# Side-chain edits in a minibinder for an archaeal pyridoxamine 5'-phosphate oxidase family protein

The target was a pyridoxamine 5'-phosphate oxidase family protein from a Candidatus Bathyarchaeota archaeon.

Target sequence: MPLPKHVQDLFNDFSAVKVLATKTGDLLHVIPVGSMCAPDVNTIALASVFMRETHENLVRARETGEKVSTLVVKASPREMLFLGYQVRCKVKGFETSGPIYENISEALRGMGLKVNGVWILEPLEVYDQSPGPNVGKRIA

Starting binder sequence: NNDSSSYFSPEESQQIYEDAIVLAKALEEALAKSTDDSEEARSYAEAVKSFKEAIEEYGRTGSPEAIKKIVILRDILAEN

The two are predicted to dock like this:
Amino acid sequence: MPLPKHVQDLFNDFSAVKVLATKTGDLLHVIPVGSMCAPDVNTIALASVFMRETHENLVRARETGEKVSTLVVKASPREMLFLGYQVRCKVKGFETSGPIYENISEALRGMGLKVNGVWILEPLEVYDQSPGPNVGKRIA
Amino acid sequence: NNDSSSYFSPEESQQIYEDAIVLAKALEEALAKSTDDSEEARSYAEAVKSFKEAIEEYGRTGSPEAIKKIVILRDILAEN
């Protein structure tokens, strides 16, 4: 399911907060992910730098087909605007080479970070989480 | 659009900077108490150093690129 362009744009906005939720059995694990971005409308990518429990949960979700969830939010008080989107994803793979991996690794290397690999997620369901009459509505 | 200033007002940038100073100090204190000598611990310490450098750069220059580094590193340092 391709991301709406404005949702992709928000994932690529470094001022937006990006969050990943994964499962360990019945437990939920939720972290911020500073590297999360949408290289194209069919892909959400994130670097594994200091992931431990999240990494194991993503390995498991890839193997089982269990969905994971992302959230991107931005408050823009100057514009009187609060934006939020939840994207439920399938875990496609973990890349240690290729153009997505290389682009993210290069950017983070400029910040002094060593990237272990890049997780590739496929968007399945997109929900509007912005305040307003459509909050909670599926939009893709 | 490569103009990082379009994402934050001056007031927002100042708040991010001030919060980052507090966080960096807390991280340094935690690292000083740690006895973990693993490669992962050293990599984390290097990331904390990069975070501090971005904070110092912003304090001297007000650079949009420095504030971008602060935000990205802040969130990466909170991953698990």
């Amino acid at each position: 399911m391709p991301l709406p362009k404005h949702v992709q744009d928000l994932f690529n906005d470094f001022s937006a907060v990006k969050v990943l939720a994964t499962k360990t059995g019945d437990l939920l694990h939720v972290i911020p992910v500073g590297s999360m971005c949408a290289p194209d409308v069919n892909t959400i990518a994130l670097a594994s730098v200091f992931m431990r429990e999240t990494h194991e949960n993503l390995v498991r979700a890839r193997e089982t087909g269990e969905k994971v969830s992302t959230l991107v939010v931005k408050a823009s008080p100057r514009e009187m605007l609060f934006l939020g989107y939840q994207v439920r994803c399938k875990v496609k793979g973990f890349e240690t080479s290729g153009p997505i991996y290389e682009n993210i690794s290069e950017a983070l290397r400029g910040m002094g970070l060593k990237v272990n690999g890049v997780w590739i997620l496929e968007p399945l369901e997109v929900y509007d989480q912005s305040p307003g009459p459509n909050v909670g509505k599926r939009i893709a | 659009n490569n103009d990082s200033s379009s994402y934050f007002s001056p007031e927002e940038s100042q708040q991010i900077y001030e919060d980052a100073i507090v966080l960096a100090k807390a991280l340094e204190e935690a690292l000083a108490k740690s006895t973990d000598d693993s490669e992962e611990a050293r990599s984390y310490a290097e990331a904390v150093k990069s975070f501090k450098e971005a904070i110092e750069e912003y304090g001297r220059t007000g650079s949009p690129e420095a504030i971008k580094k602060i935000v990205i590193l802040r969130d990466i340092l909170a991953e698990n």

All structures and outcomes were computed from models of the binding interface, and none was measured.

## Around target Phe14 and Met111

The first mutant, E39Q with K68T, had a predicted hold on the target neither tighter nor looser than the starting design's. Binder position 39, in helix 2, had no lasting target contact as either residue. In helix 3, threonine rested against target Phe14 as Lys68 had, suggesting that this contact did not require a long, charged side chain. Neither edit was kept.

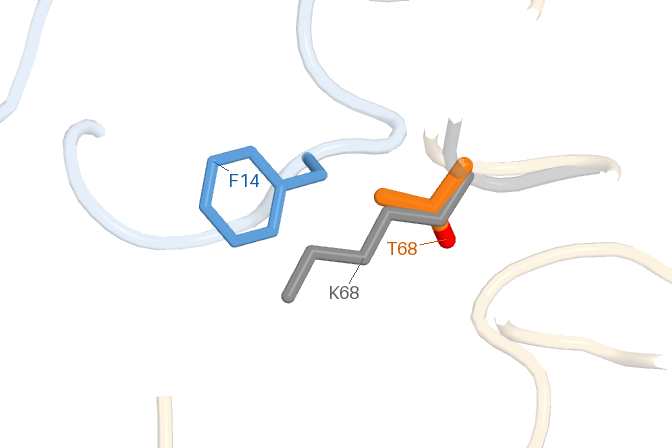
K68T beside target Phe14, with the old side chain gray, the new one orange and target residues blue. The close-ups each come from a single predicted structure, whose polar contacts are dashed; the discussion ignores those that don't recur across predictions.

With F8W, K69T and R74F, predicted engagement faded, and the edits were dropped. Trp8, in the binder's N-terminal loop, still met target Phe14 and Ser15. In helix 3, Thr69 still met target Met111, and position 74 remained uninvolved. Binder Ile76 lost target Gly34 while binder Asp75 gained it, but these shifts did not clearly explain the decline.

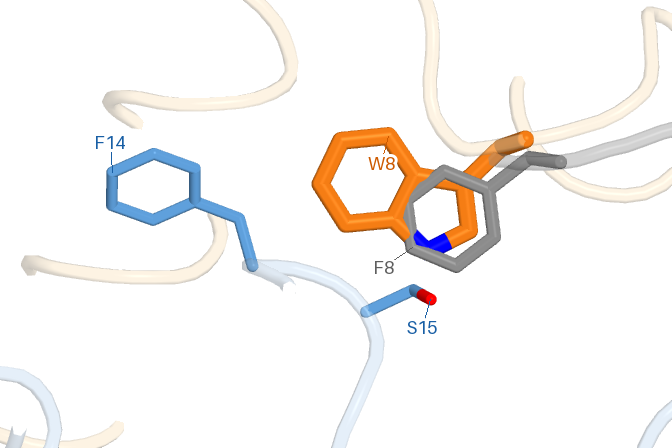
F8W with target Phe14 and Ser15.

For the V22E, S43Q and S50T mutant, predicted affinity stayed level, so the starting design stood. Binder position 22, in helix 1, made no contact, while Gln43 in helix 2 grazed target Phe50 and Lys114. Binder Ser50 had hydrogen-bonded to the backbone of target Met111, whereas threonine simply lay against that residue, at no evident net cost.

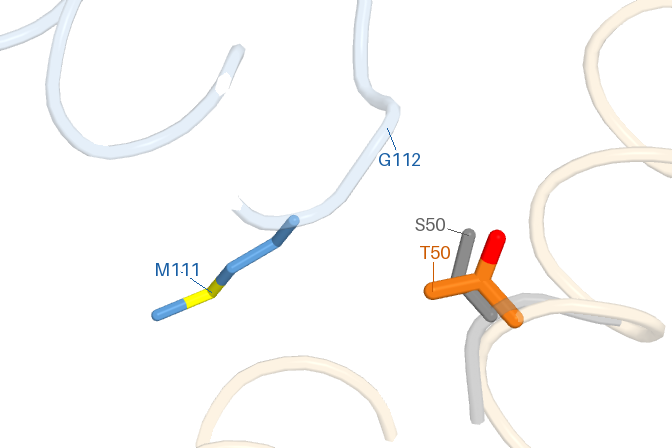
S50T with target Met111 and Gly112.

## The binder's C-terminal end and its helix 2

The combination of E39Q, A47N and I76L was predicted to bind far more weakly and was discarded. No reliable bound arrangement emerged. Binder Ala47 had adjoined target Phe50, and binder Ile76 had nestled among target Gly34, Val49, Phe50, Leu108 and Leu113. A larger polar group at 47 or a differently branched one at 76 may have fitted this greasy surface poorly. E39Q, tolerated earlier, seemed a less likely cause.

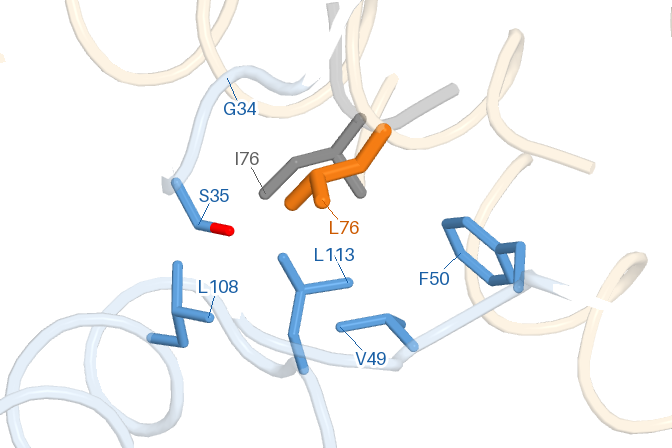
I76L with target Gly34, Val49, Phe50, Leu108 and Leu113.

Introducing E79I alone lowered predicted affinity, and glutamate was retained. Glu79, in the binder's C-terminal loop, had lain against target Ile31 and Val33. Those hydrophobic neighbours might have seemed to suit isoleucine, but the mutant could not be placed with confidence, leaving the cause uncertain.

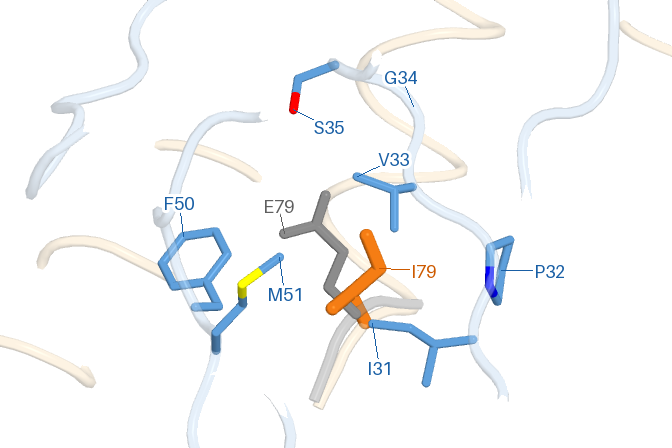
E79I near target Ile31, Val33 and Gly34.

The S50I edit left the modelled hold essentially unchanged and was not adopted. The binder gave up its hydrogen bond to target Met111, and isoleucine leaned on target Gly112 instead. As with threonine, nonpolar contact apparently could stand in for that bond.

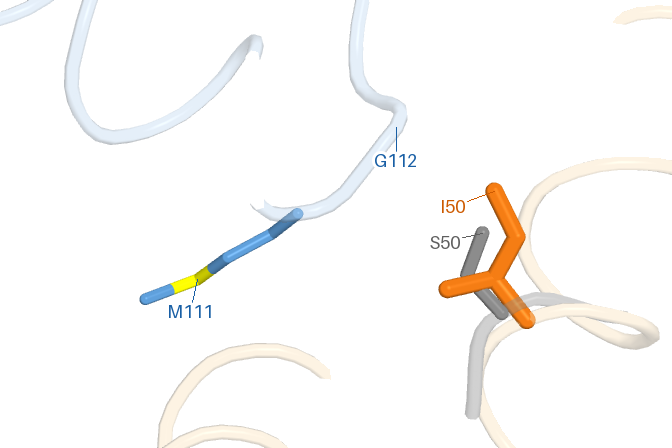
S50I with target Met111 and Gly112.

## Helix 2 along target Phe50, Arg52 and Lys114

With S43N, predicted engagement intensified, and this mutant became the best design so far. Binder Ser43 had only skimmed target Phe50, whereas asparagine also reached target Lys114, and binder Glu39 formed a salt bridge with that lysine. The amide may have helped position the lysine, although the longer glutamine had brought no net gain alongside other edits.

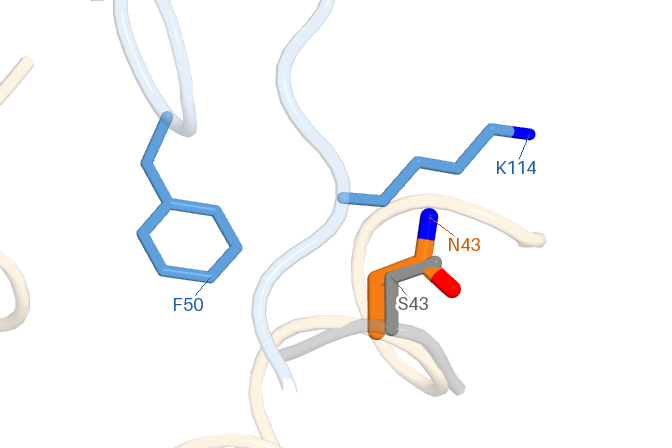
S43N with target Phe50 and Lys114.

For Y44R with P64A, predicted affinity rose again, and both edits were carried forward. Binder Arg44 lay against target Phe50 as tyrosine had, and its positive charge could suit an aromatic ring. In helix 3, Ala64 brushed target Phe14, which proline had not, and binder Ile67 joined that contact. Either edit could have supplied the gain.

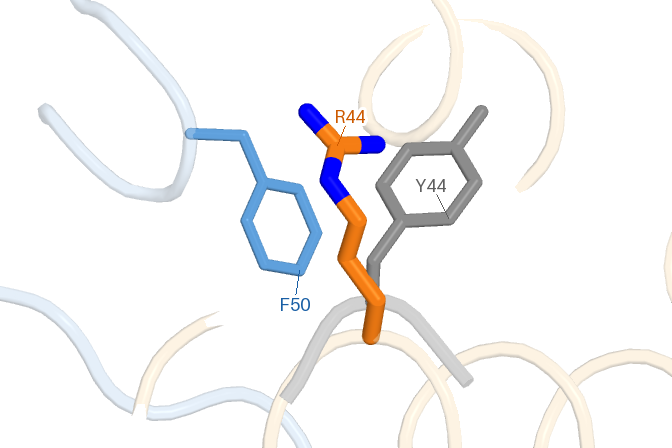
Y44R with target Phe50.

Binding of the E40K and L73M mutant was predicted to be about equal to that of the best design so far, and neither edit was kept. Binder Lys40 replaced a salt bridge to target Arg52 with a pairing of like charges. In helix 3, Met73 touched target Met111 as well as Leu113. The effects may have cancelled, or both may have been small.

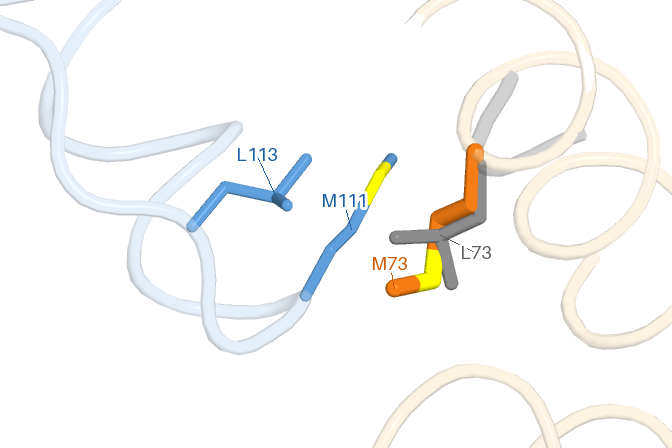
L73M with target Met111 and Leu113.

Introducing F8M and R44Y preserved predicted affinity without displacing the best design so far. Binder Met8 kept target Phe14 and Ser15, and binder Tyr44 kept target Phe50. Binder Tyr7 left target Phe14 and made a backbone hydrogen bond with target Lys74, while binder Val71 gained the Phe14 contact. Arginine at 44 was therefore not indispensable.

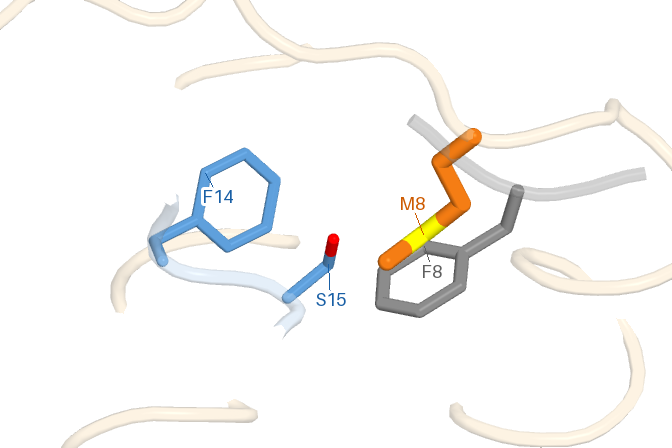
F8M with target Phe14 and Ser15.

Together, R44F and E46I loosened the predicted hold and were set aside. Binder Phe44 still met target Phe50, and Ile46 only grazed target Gly112, as glutamate had. Binder Ile67 lost target Phe14, but the contacts did not show which edit was responsible.

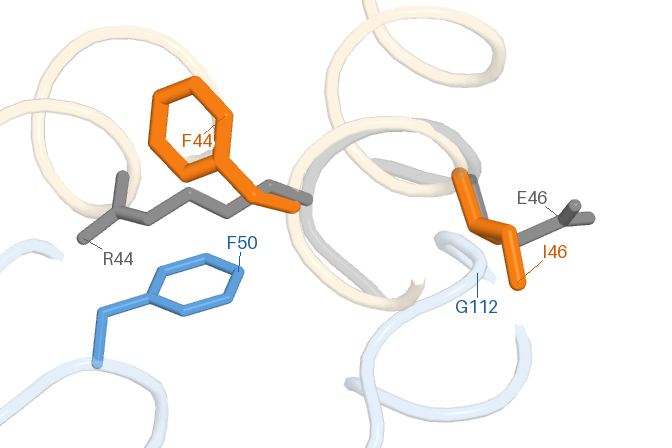
R44F and E46I with target Phe50 and Gly112.

## Helix 3 and the binder's terminal loops

With I67M and I76T, predicted engagement strengthened, giving a new best design so far. Binder Met67 touched target Phe14 more lightly than isoleucine had. Binder Thr76 kept target Val49, Phe50 and Leu113 but gave up Gly34 and Leu108. Threonine retains isoleucine's branching near the backbone with less bulk, which may have eased a tight fit, though neither edit was tested alone.

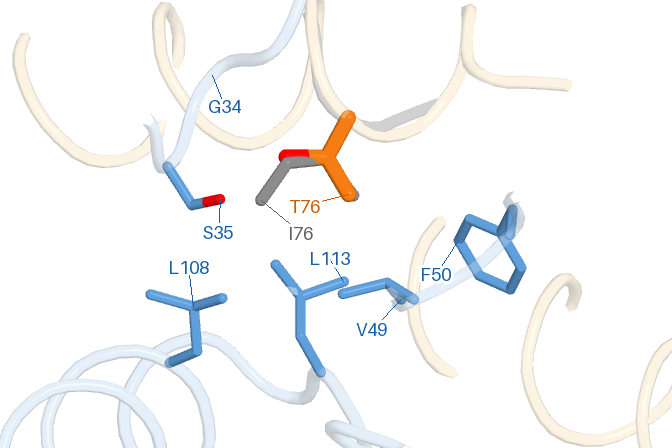
I76T with target Gly34, Val49, Phe50, Leu108 and Leu113.

For the Y17F, R44Y and S50G mutant, predicted affinity fell, and the edits were dropped. Binder position 17 stayed off the interface, and Tyr44 still met target Phe50. Unlike threonine or isoleucine, Gly50 had no side chain to replace the lost hydrogen bond to target Met111, and glycine can destabilize helices. Binder Asn80 also lost hydrogen bonds to target His29, Arg52 and Glu53.

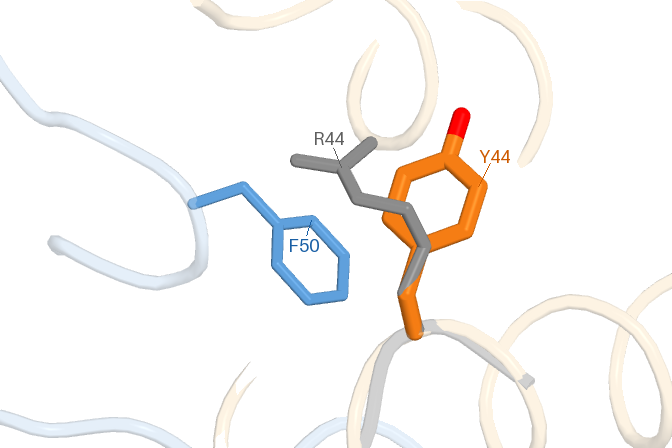
R44Y with target Phe50.

The Y7L and R44Y mutant was predicted to bind more weakly than the best design so far and was not kept. Binder Leu7 retained target Phe14 but lost Ser15, suggesting that tyrosine's broad ring covered this loop better. Tyr44 maintained its contact with target Phe50, while binder Asn43 lost target Lys114, so either edit could have contributed.

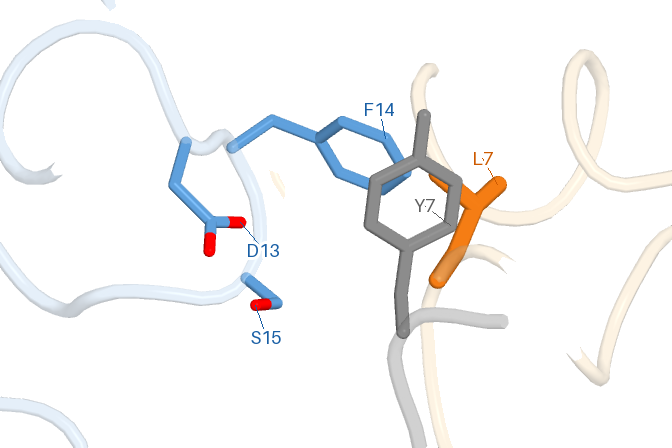
Y7L with target Asp13, Phe14 and Ser15.

Introducing S4L, E46I and D75H raised predicted affinity, and all were carried forward. Binder position 4 had no persistent contact before or after. Ile46 settled more fully against target Gly112, and His75 offered a ring to target Pro32 in place of a carboxylate. Binder Glu79 shifted from target Phe50 and Met51 to Val33. Since E46I had also appeared in a weaker mutant, its own value remained unclear.

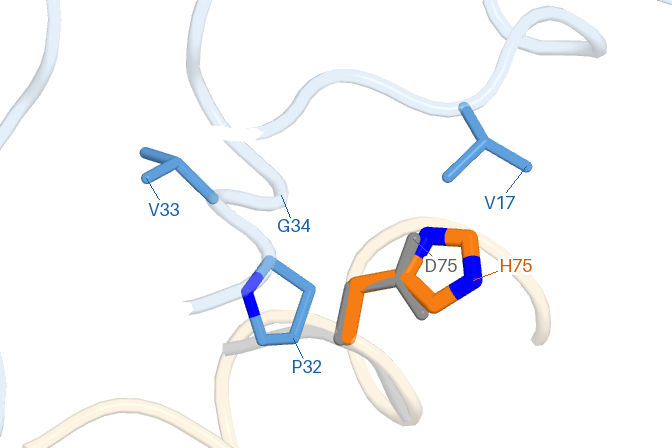
D75H with target Val17, Pro32, Val33 and Gly34.

## Helix 1 and the margins of the interface

The A24G edit made the modelled hold neither tighter nor looser and was not retained. This binder position, in helix 1, had no lasting target contact with or without its methyl group.

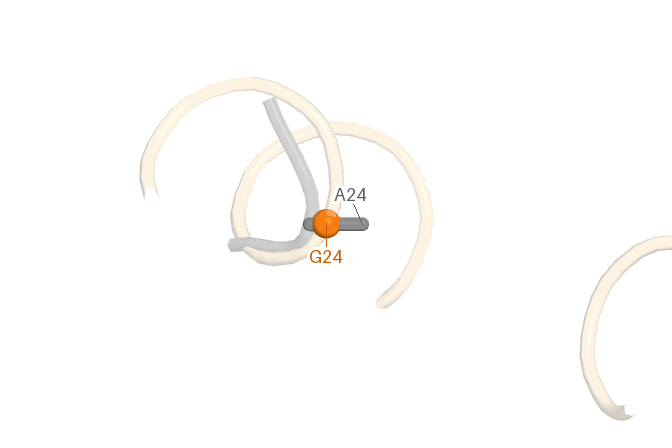
A24G, with no target residue close enough to be drawn.

With E12S, E39T and I72V, predicted engagement faded sharply, and the mutant was discarded. Binder Ser12 lost glutamate's faint contact with target Ala75 and Pro77, and Thr39 forfeited the salt bridge to target Lys114. The shorter Val72 kept target Met111 but no longer reached Gly34. Binder Tyr7 also left target Asp13, Phe14 and Ser15, so the damage may have been cumulative.

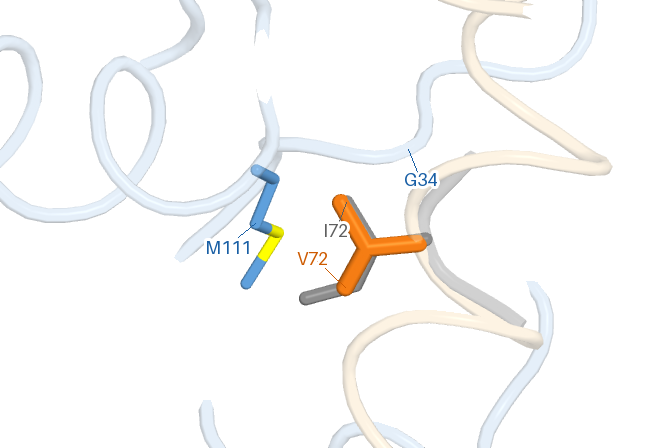
I72V with target Gly34 and Met111.

For K25E with A66P, predicted affinity held level, and the best design so far was unchanged. Neither binder position, in helices 1 and 3 respectively, engaged the target, which may explain why even a charge reversal and a proline were tolerated.

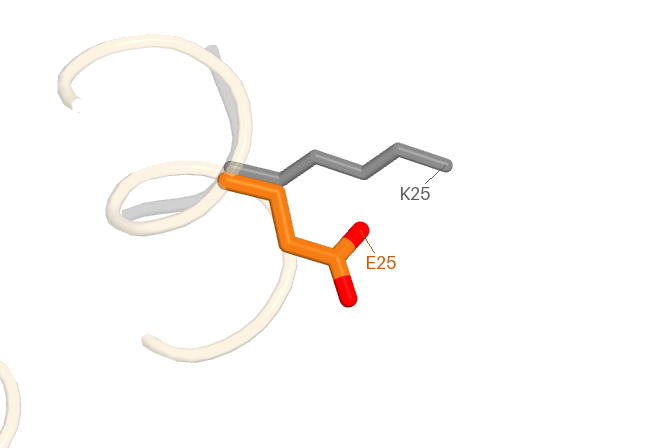
K25E, with no target residue near enough to be shown.

The E12H and R44S mutant was predicted to bind far more weakly and was not adopted. Binder His12 lost the light contact with target Ala75 and Pro77. Ser44 still touched target Phe50, though presumably covering less of its ring. Binder Glu79 lost target Val33 and its hydrogen bond to Gly34, and binder Asn80 lost its bond to target His29. The two edits' shares could not be separated.

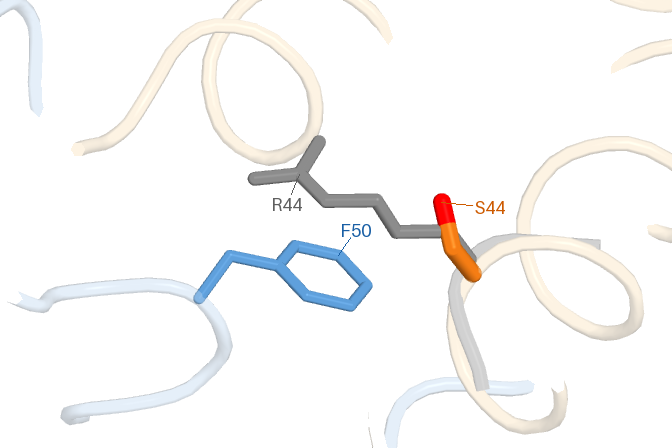
R44S with target Phe50.

## The interface as a whole

The best design overall carried S4L, S43N, Y44R, E46I, P64A, I67M, D75H and I76T. It was predicted to bind far better than the starting design, with a confidently modelled interface.

Final binder sequence: NNDLSSYFSPEESQQIYEDAIVLAKALEEALAKSTDDSEEARNRAIAVKSFKEAIEEYGRTGSAEAMKKIVILRHTLAEN

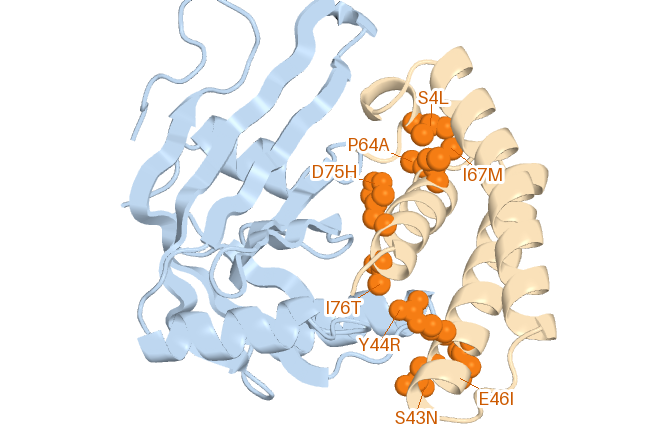
The final complex, with the target pale blue, the binder pale orange and side chains that differ from the start as orange spheres.

The predictions favored nonpolar cover for target Phe14, supplied by aromatic Tyr7 and Phe8 and by binder positions 67, 68 and 71. Around target Phe50, Met111 and Leu113, they favored a small Ala47, a compact Thr76, hydrophobic Ile72 and Leu73, and a large residue at 44, most consistently arginine. Binder position 50 accepted serine, threonine or isoleucine, while Ile46 and His75 accompanied a gain beside target Gly112 and Pro32.

At the polar margins, the predictions favored binder Asn43 and Glu39 beside target Lys114, with Asn43 the only improvement traced to a single edit. They also favored a tail of Glu79 and Asn80, hydrogen-bonded to target Gly34, His29 and the backbone from Arg52 to Thr54. The salt bridge from binder Glu40 to target Arg52 appeared less critical.

The clearest single edit to avoid was E79I. The predictions also disfavored A47N with I76L, and combinations that replaced binder Glu12, shrank Tyr7 or Ile72, or placed serine at 44 or glycine at 50, although none of those edits was examined alone.